# Editing a Helical Minibinder Against a MIP18-Family Protein

The target is a bacterial protein with a MIP18 family-like domain, a family linked to iron–sulfur cluster assembly. The binder is a 68-residue minibinder built mainly from three helices.

Target sequence: MVVKEKIIEVLQLCYDPEIPIDLWNLGLIYSIDINDNETEAKDVHITMSLTTPGCSMGQHMANDIKAKVSALDGVSNVDVEVTFDPPWNPEMMTDEARSKLGFDPVATPKNEPKIDVEWE

Starting binder sequence: SPYYFKKREILIEELKEIKEKIKESKNPEDKEKYKKEAKELFKKMRDYFSPSIISLFEKLFEEYIKKN

The target's site combines loops (P17 to P20, T51 and T52, W88, M93, G102 to P105) with helical residues (P90 and R98 to L101). Much of it is greasy, notably P20, L101 and F103, but E18 and D104 add negative charge, and R98 and K100 add positive charge.

All structures and rankings here are computed from predicted interfaces; nothing has been measured in the laboratory. Each candidate edits the working design, meaning the best-ranked design so far, and replaces it only by ranking better. Every edit is in the binder.

## Candidate 1: I12K and F57S

I12, on helix 1, rests against the target's P20 and L101. F57, on helix 3, also covers L101. The edits put a charged lysine at 12 and a small, polar serine at 57.

The candidate ranks far worse, and the working design stays as it was. The model no longer places the binder reliably, so there are no new contacts to interpret. Replacing two greasy side chains with polar ones probably costs the contact with L101, though the two effects cannot be separated.

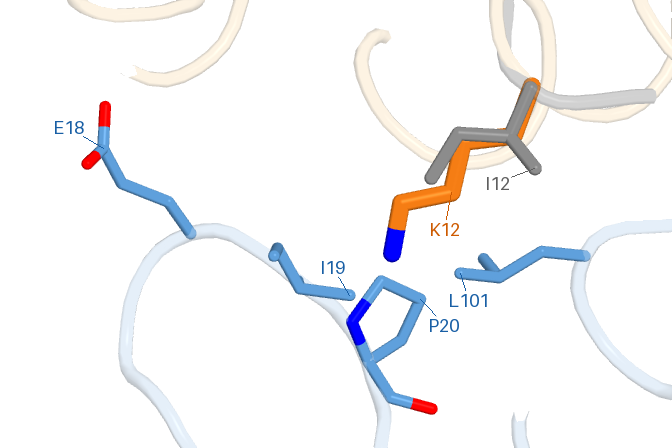
I12K beside the target's E18, I19, P20 and L101, with the old side chain in gray, the new one in orange, the target in blue, and the variant laid onto the earlier design's pose. Each close-up shows one of several predicted models, with close polar atoms joined by dashes; the text counts only contacts that most of the models share.

## Candidate 2: K19F, Y48F and Y64N

On helix 1, K19's side chain hydrogen-bonds to the backbone of the target's L101 and G102 and lies along G102 and F103. Y48, on helix 2, only grazes E18, and Y64, on helix 3, lightly meets G102, F103 and D104.

The ranking is about the same, so the edits are not carried forward. F19 keeps its contact with G102 and F103 but loses the hydrogen bonds. F48 loses touch with the target, while N64 settles on F103. Elsewhere, K16 gains a hydrogen bond to the backbone of S99, and K23 a salt bridge with D104. These gains and losses may roughly cancel.

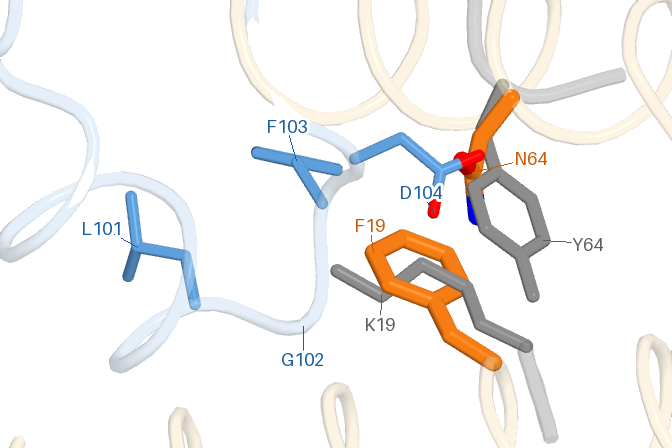
K19F and Y64N near the target's L101, G102, F103 and D104.

## Candidate 3: F5W and I12F

Both positions are on helix 1. F5 sits on the target's P20, and I12 bridges P20 and L101. Both edits introduce a larger aromatic side chain.

This candidate ranks worse, and the working design is kept. The model gives no dependable placement, so the contacts cannot explain the result. Added bulk at this surface is one possible cause, but neither edit was tested alone.

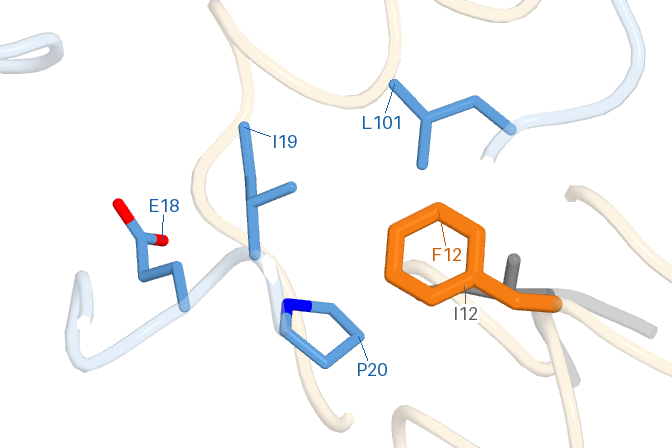
I12F beside the target's E18, I19, P20 and L101.

## Candidate 4: K19L and L56I

K19 still makes its hydrogen bonds to the backbone of the target's L101 and G102 and lies along G102 and F103. L56, on helix 3, rests on P90. Leucine and isoleucine take their places.

The candidate ranks far better and becomes the working design. L19 gives up the hydrogen bonds but stays against G102 and F103, while I56 reaches W88 as well as P90. L15 now meets F103, and K23 forms a salt bridge with D104. Greasy leucine plausibly suits F103, but K19F brought no gain in other company, so being nonpolar is not a full explanation. L56I may share the credit.

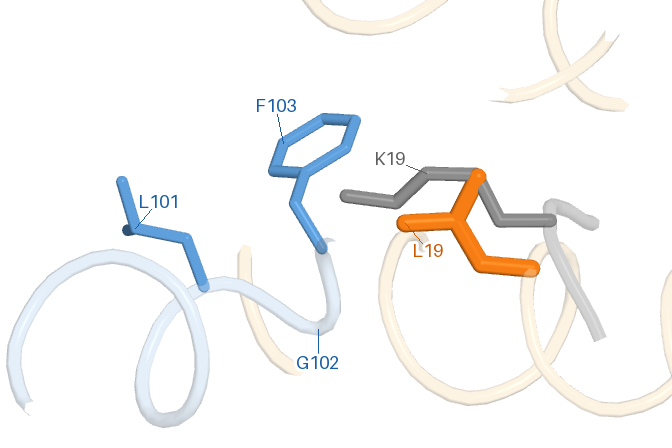
K19L against the target's L101, G102 and F103.

## Candidate 5: F5M, S52I and F61M

In the working design, F5 makes light contact with the target's D16, P17 and P20. S52, at the start of helix 3, hydrogen-bonds to T52, and F61, farther along that helix, grazes F103.

Predicted binding is weaker, so the edits are dropped. M5 actually makes firmer contact, with P17, E18 and P20, and M61 grazes F103 much as before. I52 only brushes T51 and T52, and its greasy side chain cannot replace the lost hydrogen bond. That loss may contribute, but the edits were made together.

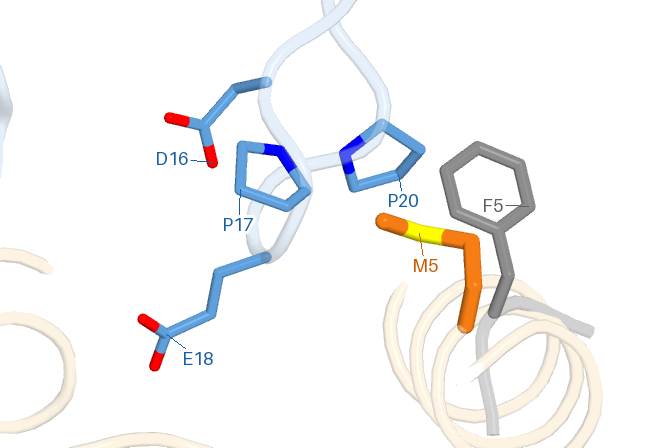
F5M near the target's D16, P17, E18 and P20.

## Candidate 6: R8Y, F49Y and F57W

R8, on helix 1, hydrogen-bonds through its side chain to the backbone of the target's P17 and lies against E18. F49, in the loop before helix 3, also covers E18, and F57 covers L101.

The candidate ranks far worse, leaving the working design unchanged. Y8 moves to P20, Y49 makes only slight contact with E18, and W57 spans L101 and F103. I53 gains E18 and K59 gains P90, but E9 leaves P20 and S50 loses its backbone hydrogen bond to E18. Removing R8's positive charge beside acidic E18 may hurt, though the three edits remain tangled.

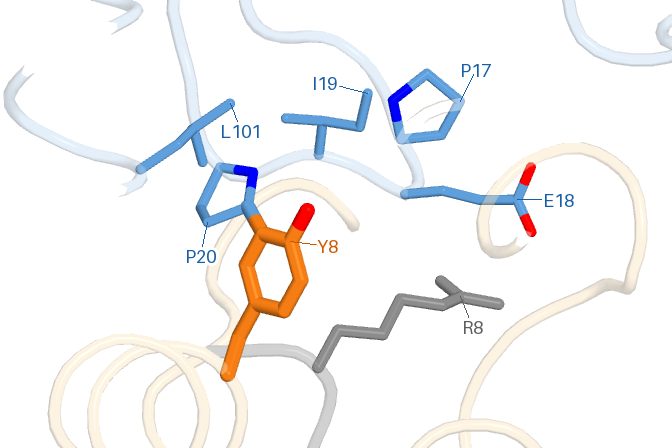
R8Y near the target's P17, E18, I19, P20 and L101.

## Candidate 7: E9L and I53T

E9, on helix 1, rests on the target's P20. I53, near the start of helix 3, rests on I19. One edit swaps acid for grease, and the other swaps grease for a small, partly polar side chain.

Predicted binding is stronger, and both edits enter the working design. L9 keeps the contact with P20. T53 keeps I19 and adds a hydrogen bond to E18, while S52 now rests against T52. A greasy partner for proline and a polar one for glutamate both make chemical sense, but the gain belongs to the pair.

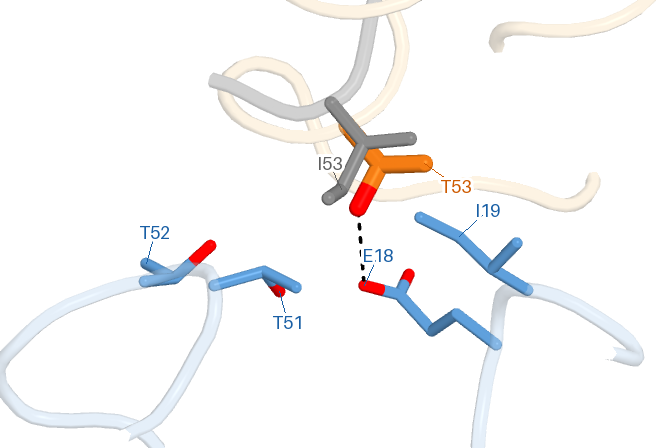
I53T among the target's E18, I19, T51 and T52.

## Candidate 8: F49M, K59Q and N68H

F49 covers the target's E18 from its loop. K59, on helix 3, lightly meets P90, and N68, at the binder's end, hydrogen-bonds to D104.

This version ranks better and becomes the working design. M49 only skims E18, but T53 now rests there. Q59 sits more firmly on P90, and H68 preserves the hydrogen bond to D104, although K23 loses its salt bridge with that residue. Uncharged glutamine may settle more easily on proline, but the contacts do not show which edit matters most.

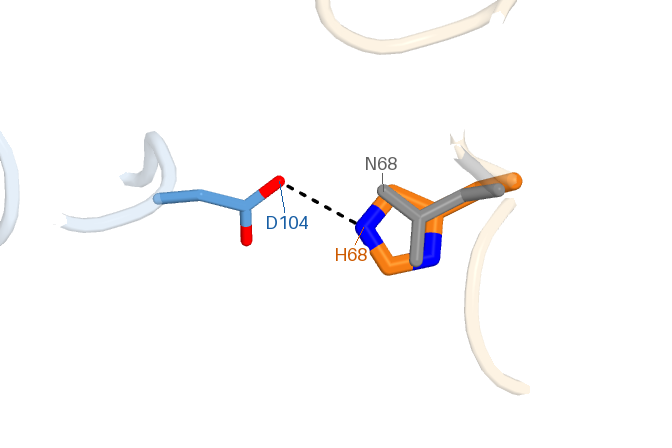
N68H beside the target's D104.

## Candidate 9: L60V and K67L

Both positions are on helix 3. L60 reaches the target's P90, M93 and F103, while K67 lightly touches D104 and P105.

The candidate ranks far worse and is set aside. V60 keeps P90 and F103 but loses M93, and L67 retains only slight contact with D104. Valine's shorter side chain probably fills this greasy pocket less well. Losing lysine's charge near D104 could also contribute.

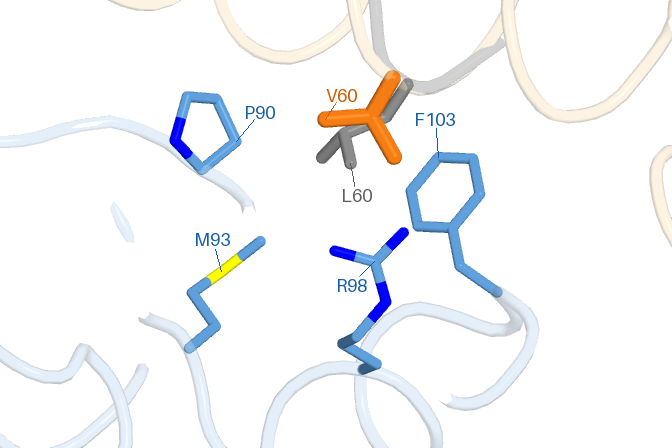
L60V among the target's P90, M93, R98 and F103.

## Candidate 10: P2A and R46L

P2 lies at the start of helix 1 and R46 on helix 2. Neither has a lasting contact with the target.

The ranking is essentially unchanged, and the working design stays. A2 and L46 remain clear of the target too, which probably explains the lack of effect.

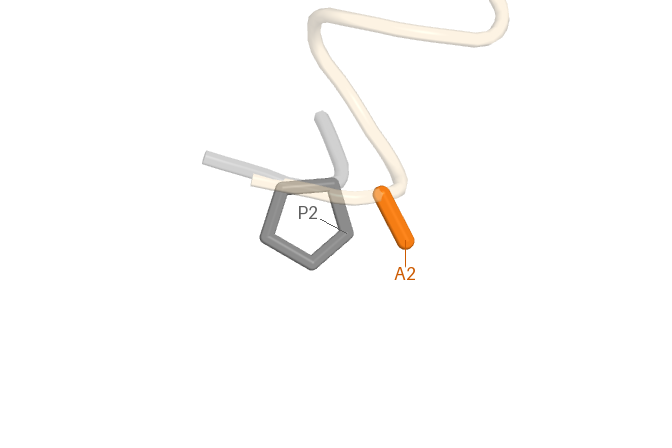
P2A, with no target residue close enough to be drawn.

## Candidate 11: Y64H and K67R

Y64 rests on the target's F103 and D104, with K67 nearby, lightly touching D104 and P105.

The candidate ranks level with the working design, which is retained. H64 keeps only F103. R67 forms a salt bridge with D104 and hydrogen-bonds to the backbone of P105, and K23 regains its own salt bridge with D104. Meanwhile I12 loses L101 and L15 loses F103. The new charge pairing may be offset by this lost greasy contact.

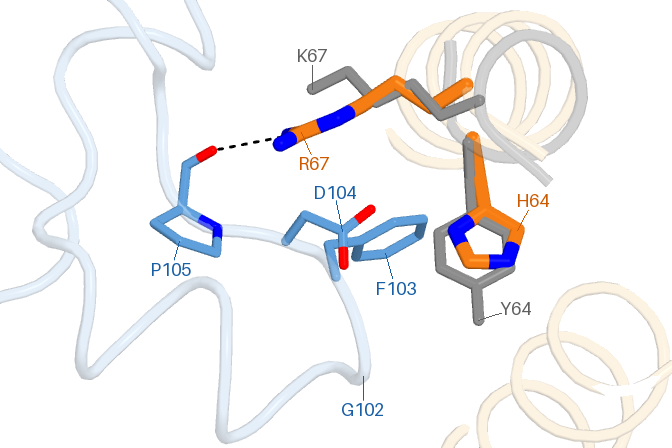
Y64H and K67R near the target's G102, F103, D104 and P105.

## Candidate 12: K6R and K36R

K6, on helix 1, and K36, on helix 2, both sit away from the target. Each edit keeps the positive charge.

Predicted binding hardly moves, so nothing is carried forward. Both arginines also stay out of contact, in keeping with the flat result.

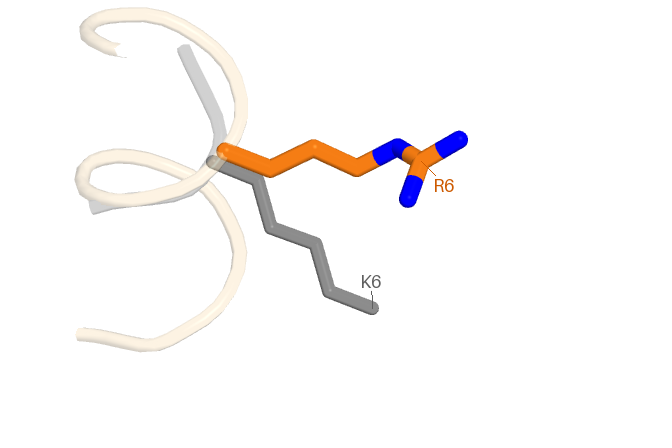
K6R, with no target residue close enough to be drawn.

## Candidate 13: S52A and K67R

S52 rests on the target's T52, and K67 makes light contact with D104 and P105.

The ranking is about even, and the working design holds. A52 keeps T52, while R67 forms a salt bridge with D104. That attraction may be too exposed to water to add much.

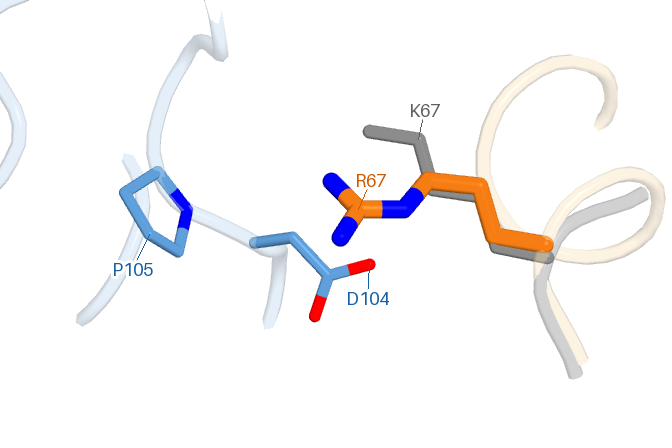
K67R near the target's D104 and P105.

## Candidate 14: K66R and K67R

These neighbors are near the end of helix 3. K66 has no lasting target contact, while K67 lightly meets the target's D104 and P105.

No real change in rank follows, and the edits are not kept. R66 stays clear of the target. R67 gains a salt bridge with D104 and a hydrogen bond to the backbone of P105, yet the contacts do not explain why these bring no advantage.

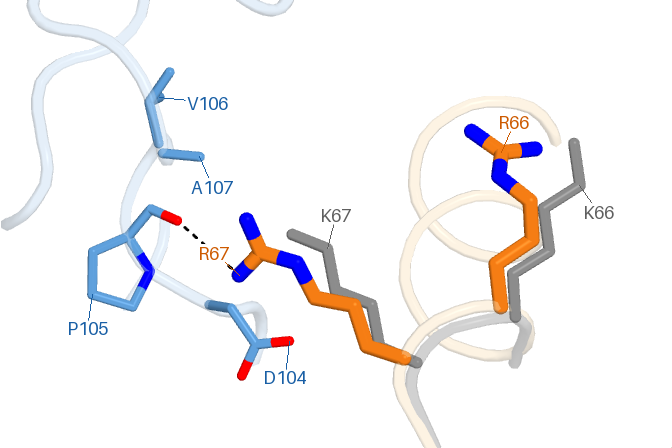
K66R and K67R near the target's D104, P105, V106 and A107.

## Candidate 15: E17I, K36R and K67R

E17, on helix 1, and K36, on helix 2, do not engage the target. K67 brushes its D104 and P105.

The result is a near tie, so the working design remains. I17 and R36 still make no contact, and R67 again pairs with D104. Any benefit from that pairing appears too small to shift the ranking.

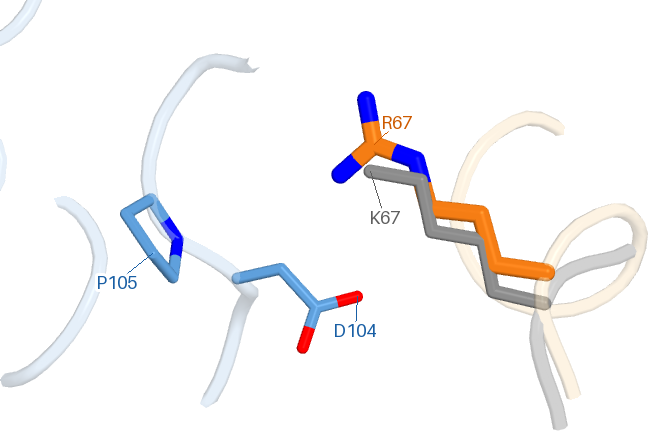
K67R near the target's D104 and P105.

## Candidate 16: Q59E and Y64F

Q59 rests on the target's P90, and Y64 on F103 and D104.

The candidate ranks about equally, and neither edit is adopted. E59 keeps P90, F64 keeps F103 but not D104, and K23 gains a salt bridge with D104. Phenylalanine's preserved aromatic ring may explain why F103 stays covered.

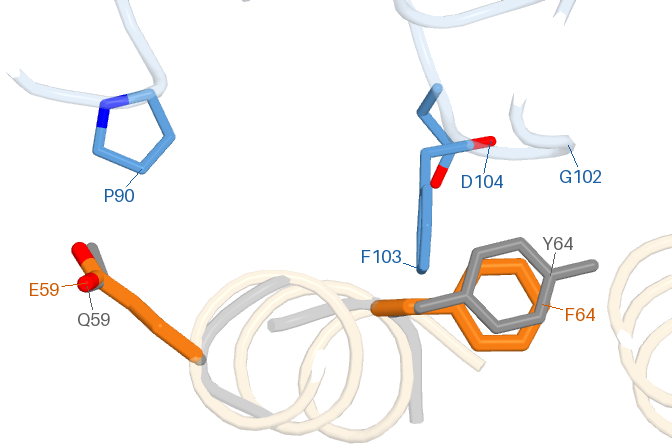
Q59E and Y64F near the target's P90, G102, F103 and D104.

## Candidate 17: K6R, E17I and R46L

K6 and E17 on helix 1, and R46 on helix 2, all lie outside the interface.

The ranking barely differs, and the working design is unchanged. None of the new side chains finds the target, so little effect on the interface is expected.

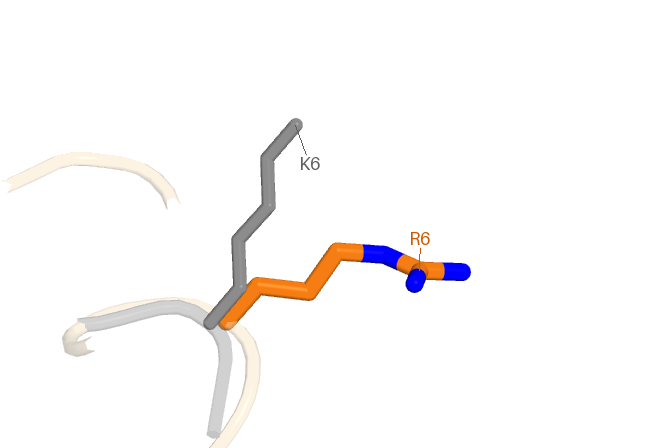
K6R, with no target residue close enough to be drawn.

## Candidate 18: E40R, S52A and Y64H

E40, on helix 2, has no target contact. S52 rests on the target's T52, and Y64 on F103 and D104.

Again the rank is about the same, and the edits are left out. R40 stays clear, A52 keeps T52, and H64 keeps F103 but loses D104. K23 and K67 both form salt bridges with D104, perhaps compensating for Y64's lost contact.

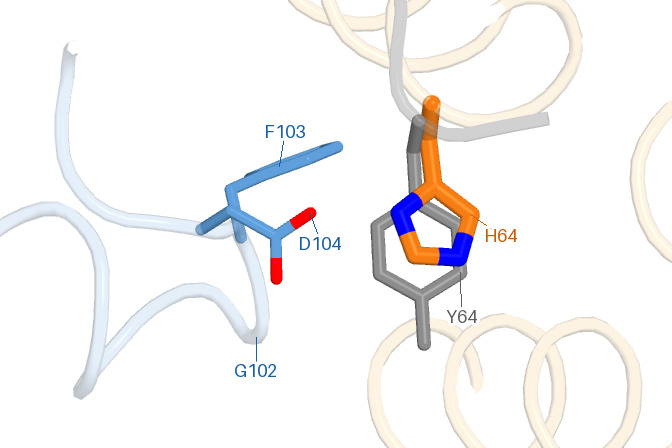
Y64H near the target's G102, F103 and D104.

## Candidate 19: I12R and E63K

I12 covers the target's P20 and L101. E63, on helix 3, lightly touches R98.

The candidate ranks worse, so the working design stands. R12 hydrogen-bonds to the backbone of P20 and touches P20, K100 and L101. K63 forms a salt bridge with E91, F5 reaches Y15, and R8 reaches P20, but K16 loses its packing against K100. Placing positive charge near K100 and R98 may outweigh the added contacts.

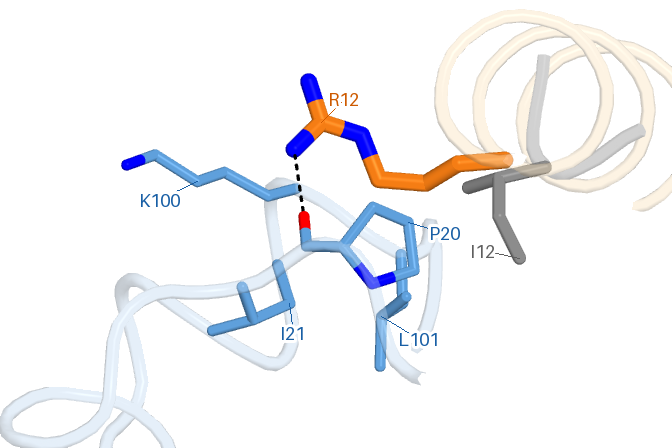
I12R near the target's P20, I21, K100 and L101.

## The best-ranked design

The overall best is the working design set by F49M, K59Q and N68H, which also carries K19L, L56I, E9L and I53T. It ranks far better than the start, with a confidently predicted interface.

Final binder sequence: SPYYFKKRLILIEELKEILEKIKESKNPEDKEKYKKEAKELFKKMRDYMSPSTISIFEQLFEEYIKKH

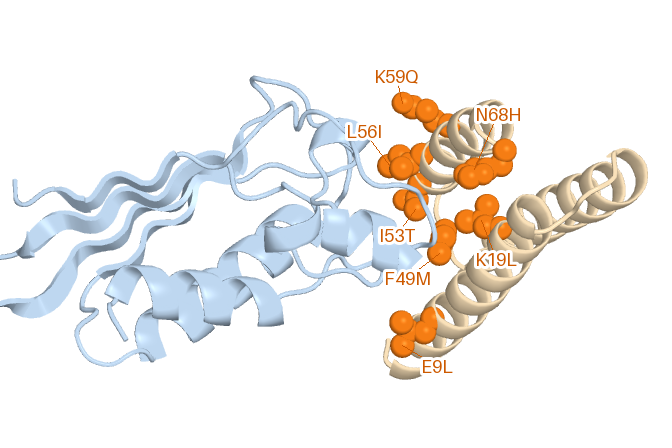
The whole final complex, with the target in pale blue, the binder in pale orange, and side chains that differ from the start as orange spheres.

## What this target wants from a binder

The predictions favor a greasy core. F5, L9 and I12 cover the target's P20, with I12 also reaching L101. F57 covers I19 and L101, L15 and L19 meet F103, and L60 joins P90, M93 and F103. I56 adds W88. At position 12, lysine, phenylalanine and arginine all appear in candidates that rank worse, so isoleucine is the safest choice, although each had a partner edit. Changes at 5, 57 and 60 carry the same warning and the same doubt.

Around that core, polar groups need specific partners. R8 and K16 hydrogen-bond to the target's backbone at P17 and K100, while S50 and T53 engage E18. H68 hydrogen-bonds to D104. Position 59 should rest on P90, and glutamine and glutamate rank alike there.

Position 64 tolerates several side chains, and K67R repeatedly gains a salt bridge with D104 without improving the rank. Edits confined to positions away from the target also change little. The predictions therefore favor protecting the greasy core, avoiding charge at position 12 and shortened side chains at 60, and not counting on extra surface charge to strengthen binding.